Q: What chemical problem does this site on the HPt domain-containing protein from Ekhidna pose?

A: A binder must cover a largely helical surface where leucine, isoleucine and phenylalanine lie among polar side chains, burying the greasy groups without stranding the polar ones. All structures and outcomes here are model predictions, not measurements.

Q: The target sequence is: MIGIKDAYPFLTNLLGEDADQVLHIVKITIEGLERDLLELAEAISLKDRVFARNTLHRMRSSLGHMAMNDVLTVMPRSRDEDLWERIPTFIIALKEELARQKKIIIQVEKTLL

The starting design, a 70-residue minibinder, is: SDEEAREILSLLEFFINRGDLDLVAFIAKRAVKRGLIKEAREILAKSGLSPRSIRKIRKELDKVAEEMRQ

Predicted starting complex, target first:
């Protein structure tokens, strides 16, 4: 049985164990990260370092809120000389984590019905 | 803990920027329960939320703080 505390221990520690509210926050954050991925792909296409910096900065907050530490480990800094070479690894890691999160969300939703 | 305080206030700022008032109120009240009412009020005051929304949320925060004092 996977409940909200088992699925999102960091967020429930911060916000309490109101599963509907925590799951709502998770869904919003995941949707935002998906939109951020599209922006990051555009920044790569344009080689726009300022655009990438702003996008990565916003993503860092969302990743921290979700305690996605493995993804944070591979997150490039906007000042890295090899920024454009590092971003694809980060994108792959984040896409895999988001896919995991979508499955977890479904499992948690089943416990709420 | 100092990390937990930073993260809950970061969450508050995140949802203020979205304009999700129900979640803002929810997160702000959790911040008050963790002893962060001054910080939460300061973030709300500097936000782009309407004065009416800020007043409503602040009343909720004051009520939570009063309940904690018994």
């Amino acid at each position: 049985m996977i409940g909200i505390k088992d699925a999102y221990p960091f967020l429930t520690n911060l916000l309490g164990e109101d599963a509907d509210q925590v799951l709502h926050i998770v869904k919003i954050t995941i949707e935002g990260l998906e939109r951020d991925l599209l922006e990051l792909a555009e920044a790569i296409s344009l080689k726009d370092r300022v655009f990438a910096r702003n996008t990565l900065h916003r993503m860092r907050s969302s990743l921290g809120h979700m305690a996605m530490n493995d993804v944070l480990t591979v997150m490039p800094r906007s000042r890295d000389e090899d920024l454009w070479e590092r971003i694809p690894t980060f994108i792959i890691a984040l896409k895999e984590e988001l896919a995991r999160q979508k499955k977890i969300i479904i499992q948690v939703e089943k416990t709420l019905l | 803990s100092d990390e937990e305080a930073r993260e809950i206030l970061s969450l508050l700022e995140f949802f203020i920027n979205r304009g999700d008032l129900d979640l803002v109120a929810f997160i702000a009240k959790r911040a008050v329960k963790r002893g962060l009412i001054k910080e939460a009020r300061e973030i709300l005051a500097k936000s782009g939320l309407s004065p009416r929304s800020i007043r409503k949320i602040r009343k909720e925060l004051d009520k939570v703080a009063e309940e904690m004092r018994q």

How does E7L+L23Q+R30I fare?

A: It is predicted to be neutral, so the start remains the working design. Binder Leu7 adds contact with target Leu14, Gln23 trades packing for a hydrogen bond to target Gln21, and Ile30 cannot keep arginine's bond to the target backbone. Gains and losses may cancel.

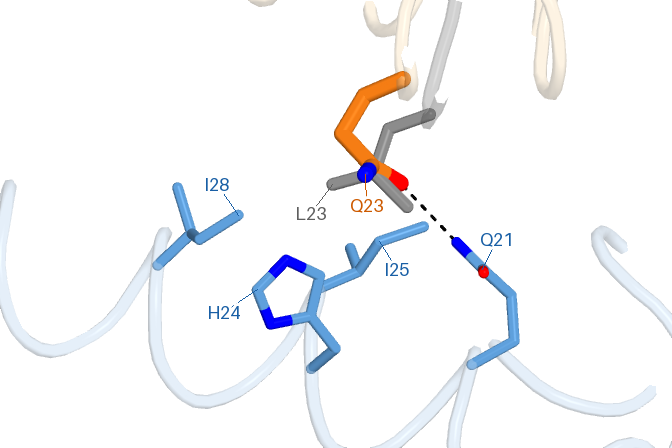
L23Q near target Gln21, His24 and Ile25, with the old side chain gray, the new one orange and target residues blue. These views use one predicted model apiece and draw its polar contacts as dashes; the discussion ignores those that don't recur across predictions.

Q: And E4L?

A: Predicted binding is weaker. Binder Glu4 hydrogen-bonds to target Asn13; leucine gives that up and adds contact with target Phe10. A polar or acidic group may suit this spot better.

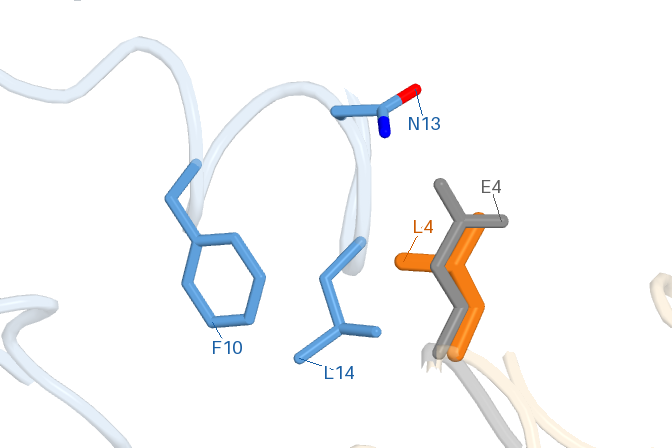
E4L beside target Phe10, Asn13 and Leu14.

Q: What about E7A+F15L+L23Q+R30E?

A: It falls far behind in the prediction. Binder Leu15 still meets target Ile25 and Ile28, but Glu30 loses arginine's hold on target Leu15, and binder Ser10 switches from target His65 to Ser61. The blame cannot be divided.

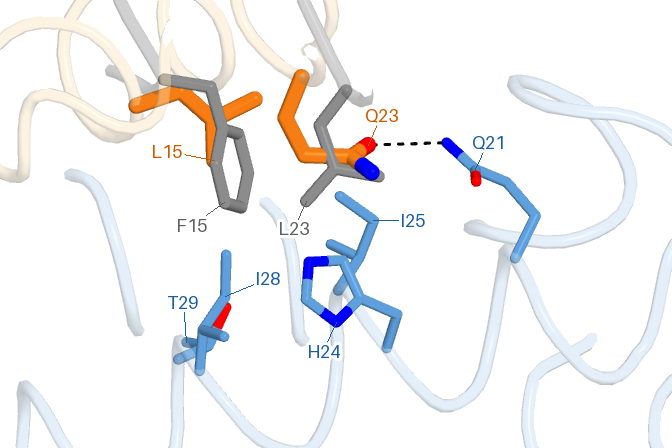
L23Q and F15L near target Gln21, Ile25 and Ile28.

Q: What does L11I+F14Y+I37E+K59A do?

A: The modelled interaction gets stronger, making this the working design. Binder Ile11 and Tyr14 lie against target His65, as their predecessors did, though Ile11 lets go of target Leu15. Binder Ile8 shifts to target Leu14, whose backbone gains a hydrogen bond from binder Arg34. Positions 37 and 59 make no lasting contact, and no substitution can be credited alone.

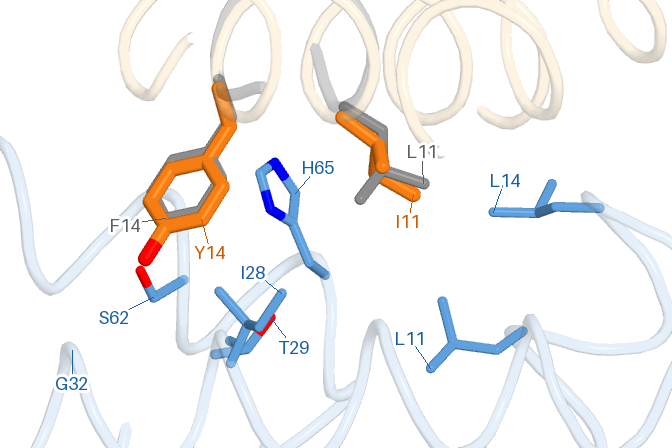
L11I and F14Y near target Leu14 and His65.

Q: And E4Q+I11L+Y14F?

A: This is predicted to be deleterious. Binder Gln4 loses the bond to target Asn13, and the new Arg34 bond disappears, although binder Leu11 regains target Leu15. Either reversion, or the missing charge, could be responsible.

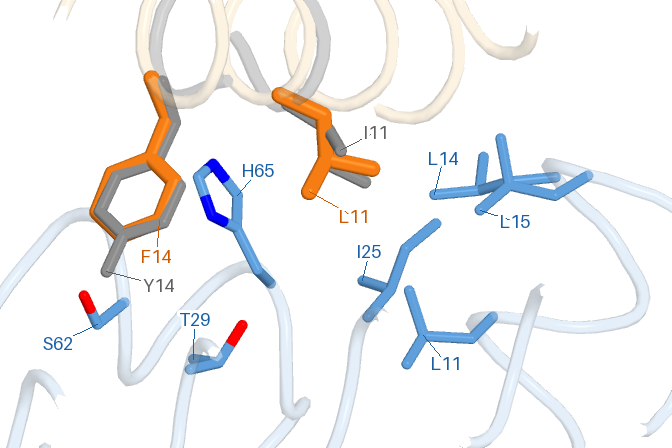
I11L and Y14F near target Leu15 and His65.

Q: How about S10T+Y14L+F15Y+D22E?

A: Predicted binding is much weaker, with no reliable placement of the binder. Binder Ser10 and Tyr14 previously engaged target His65, while Phe15 covered target Ile25 and Ile28. A hydroxyl might be unwelcome against those isoleucines, but that is conjecture.

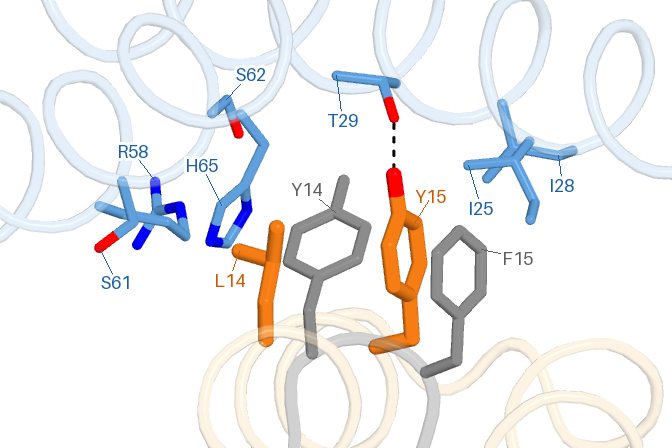
F15Y and Y14L with target Ile25, Ile28 and His65.

Q: What happens with Y14P+F26M+I27L?

A: It comes out far behind in the prediction, and its docking is uncertain. The binder loses its rings against target His65 and Gln21, and changes a contact with target Ile25. Proline may also disrupt the first helix.

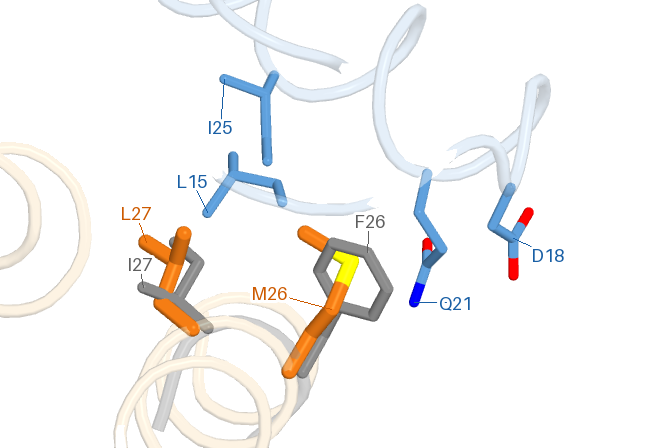
F26M and I27L, overlaid on the earlier pose, near target Leu15, Asp18, Gln21 and Ile25.

Q: And I8Q+Y14H+R18K?

A: The modelled interaction gets much weaker, again without a trustworthy pose. Binder Ile8, Tyr14 and Arg18 touched target Leu14, His65 and Ile28, respectively. Glutamine and histidine offer less nonpolar surface, which may matter.

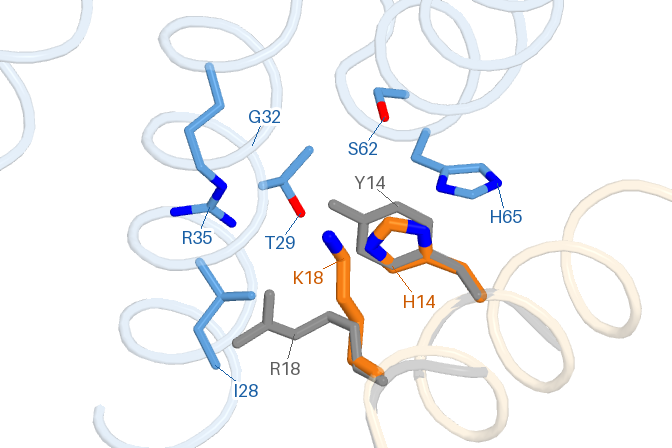
Y14H and R18K, overlaid on the earlier pose, near target Ile28, Arg35 and His65.

Q: What does I43L do?

A: Predicted binding is stronger, and this becomes the working design. Neither side chain, in the binder's third helix, steadily touches the target, and binder Ile27 even loses target Leu15. The contacts don't explain the gain; better internal packing is one possibility.

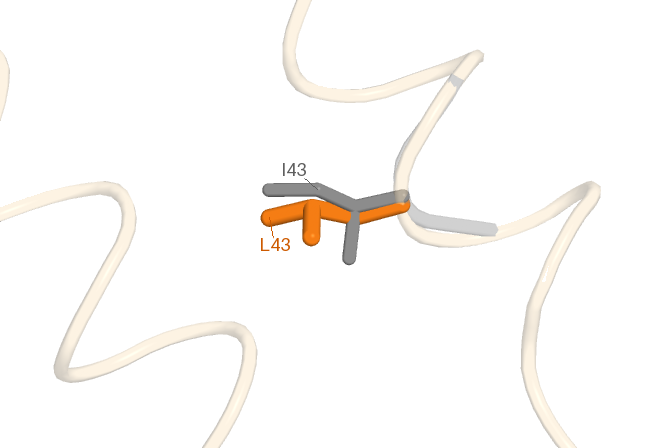
I43L, with no target residue close enough to draw.

Q: How does I11M+I27V+R30K+I54V fare?

A: It comes out behind in the prediction. Binder Met11 reaches beyond target His65 to Leu11, Leu14 and Leu15, and Lys30 still bonds to the target backbone. But the shorter Val27 leaves target Ile25, and binder Phe15 leaves target Ile28. Extra reach at one position may unsettle others.

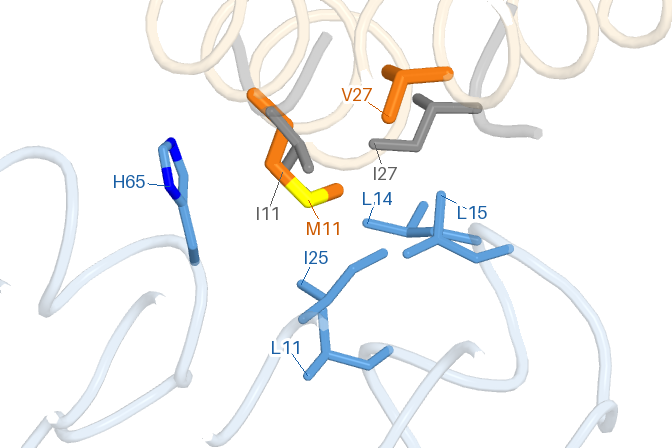
I11M and I27V near target Leu14, Leu15, Ile25 and His65.

Q: And L23F?

A: This is predicted to be strongly deleterious. The ring keeps leucine's contacts with target His24 and Ile25 and adds Ile28, yet binder Phe26 loses target Asp18 and binder Arg34 loses a backbone bond. The added bulk probably shifts the second helix.

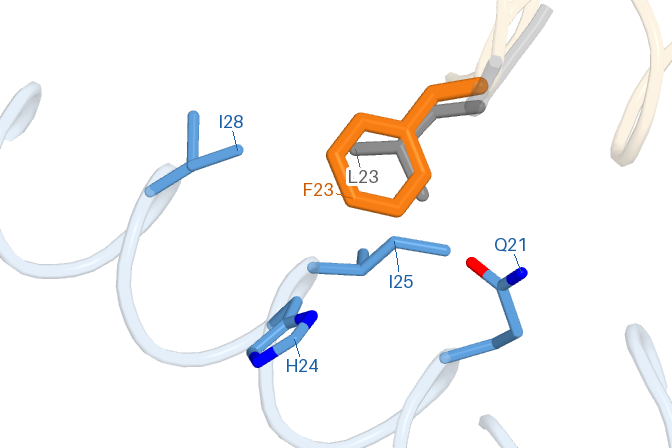
L23F against target His24, Ile25 and Ile28.

Q: What about R34A?

A: Predicted binding is essentially unchanged, so the working design keeps arginine. Alanine forfeits the hydrogen bonds to the backbone of target Asn13 and Leu14. They apparently add little, perhaps because water serves as well, so their loss is unlikely to explain earlier setbacks.

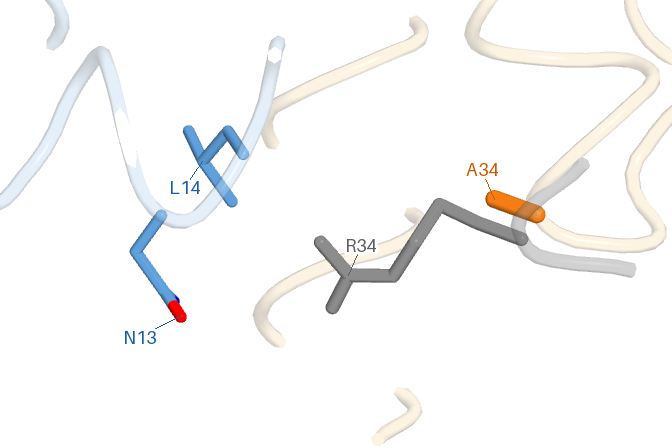
R34A beside target Asn13 and Leu14.

Q: And E4M+E7K+S10G+F26M?

A: The modelled interaction gets far weaker. Binder positions 4, 7 and 10 lose their hydrogen bonds to target Asn13 and His65, while Met26 keeps target Gln21 but abandons Asp18 and Ile25. Glycine may also loosen the helix.

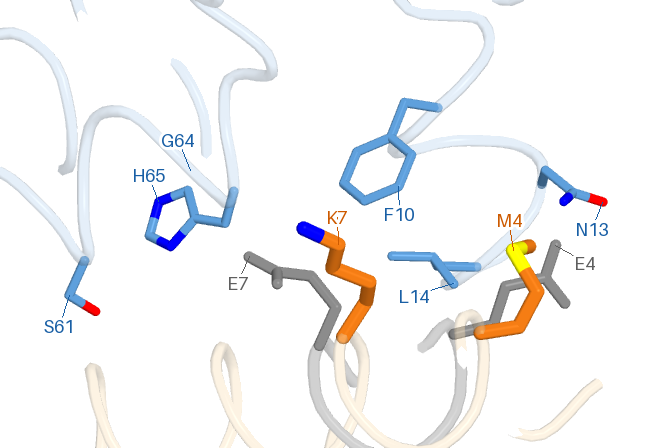
E7K and E4M near target Phe10, Asn13, Leu14 and His65.

Q: What does E4D+E7M+R58S do?

A: It comes out ahead in the prediction and becomes the working design. Binder Met7 replaces glutamate's bond to the target His65 backbone with packing across Gly64 and His65, while keeping Phe10 and Leu14. That flexible, nonpolar chain plausibly helps, though it is not tested alone. Binder Asp4 stays acidic but drops the bond to target Asn13, so that bond seems dispensable. Position 58 stays off the interface.

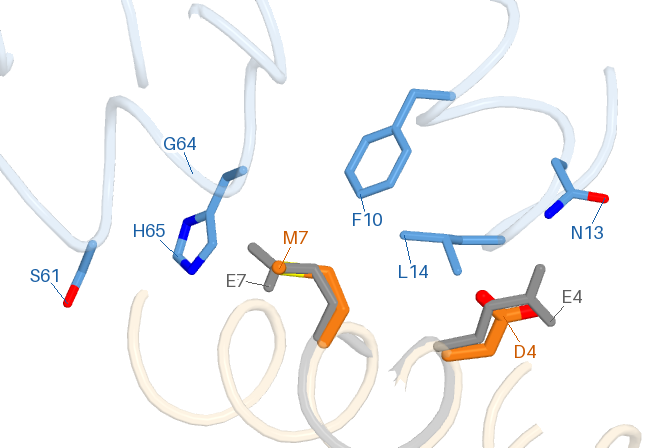
E7M and E4D near target Phe10, Leu14, Gly64 and His65.

Q: How about Y14F+D20A+F26L?

A: Predicted binding is far weaker. Binder Phe14 still meets target His65, but Leu26 loses target Asp18 and Ile25, much as methionine did. Binder Ala20 gives up a glancing contact, and Arg18 leaves target Ile28. The lost ring at 26 is one suspect.

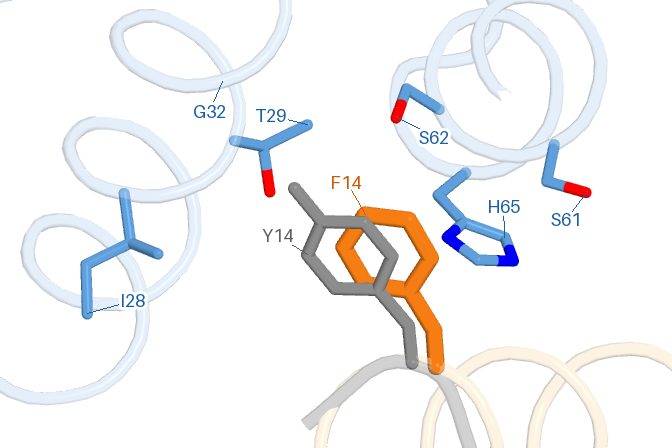
Y14F near target Thr29, Ser62 and His65.

Q: And R18K?

A: It is predicted to be neutral and is not kept. Lysine loses target Ile28 and leaves a positive charge near target Arg35, while binder Ile8 and Ile11 gain target Leu15. This suggests that I8Q or Y14H drove the earlier decline of I8Q+Y14H+R18K.

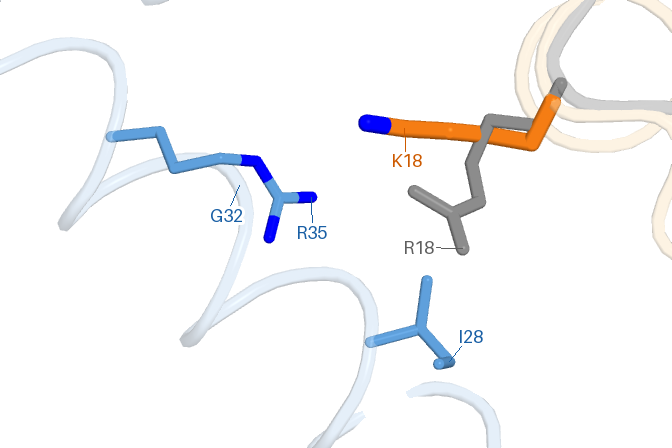
R18K near target Ile28, Gly32 and Arg35.

Q: Which design is best overall?

A: The one carrying E4D+E7M+L11I+F14Y+I37E+I43L+R58S+K59A. Its predicted binding is far stronger than the start's, with a confidently modelled interface.

Its sequence is: SDEDARMILSILEYFINRGDLDLVAFIAKRAVKRGLEKEARELLAKSGLSPRSIRKISAELDKVAEEMRQ

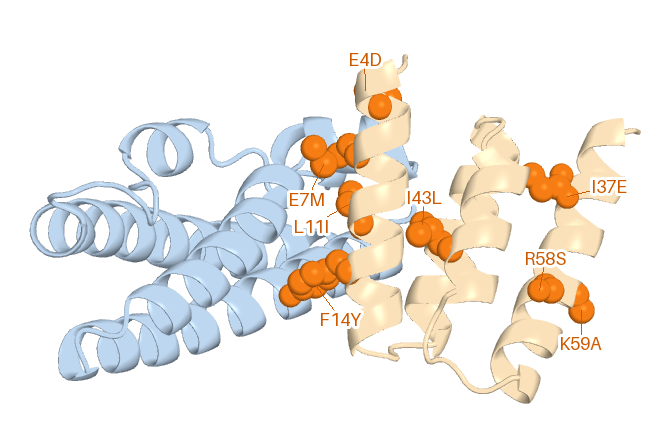
The final complex, with the target pale blue, the binder pale orange and side chains that differ from the start as orange spheres.

Q: What does this target want from a binder?

A: The predictions favor mostly nonpolar coverage from two helices. On the binder's first helix, Met7 and Ile8 cover target Leu14, while Ser10, Ile11 and Tyr14 gather around target His65, and Phe15 covers target Ile25 and Ile28. On the second, Leu23, Phe26 and Ile27 converge on target Ile25, and Arg30 lies against target Leu15. Away from the interface, leucine is favored at binder position 43.

The predictions also lean toward an acid at binder position 4, tyrosine at 14 and an aromatic ring at 26, though the last two rest entirely on combined substitutions. They disfavor leucine at 4 and phenylalanine at 23, and tolerate lysine at 18 or alanine at 34. Added contacts alone are a poor guide: the predictions favor side chains that fit without displacing their neighbors.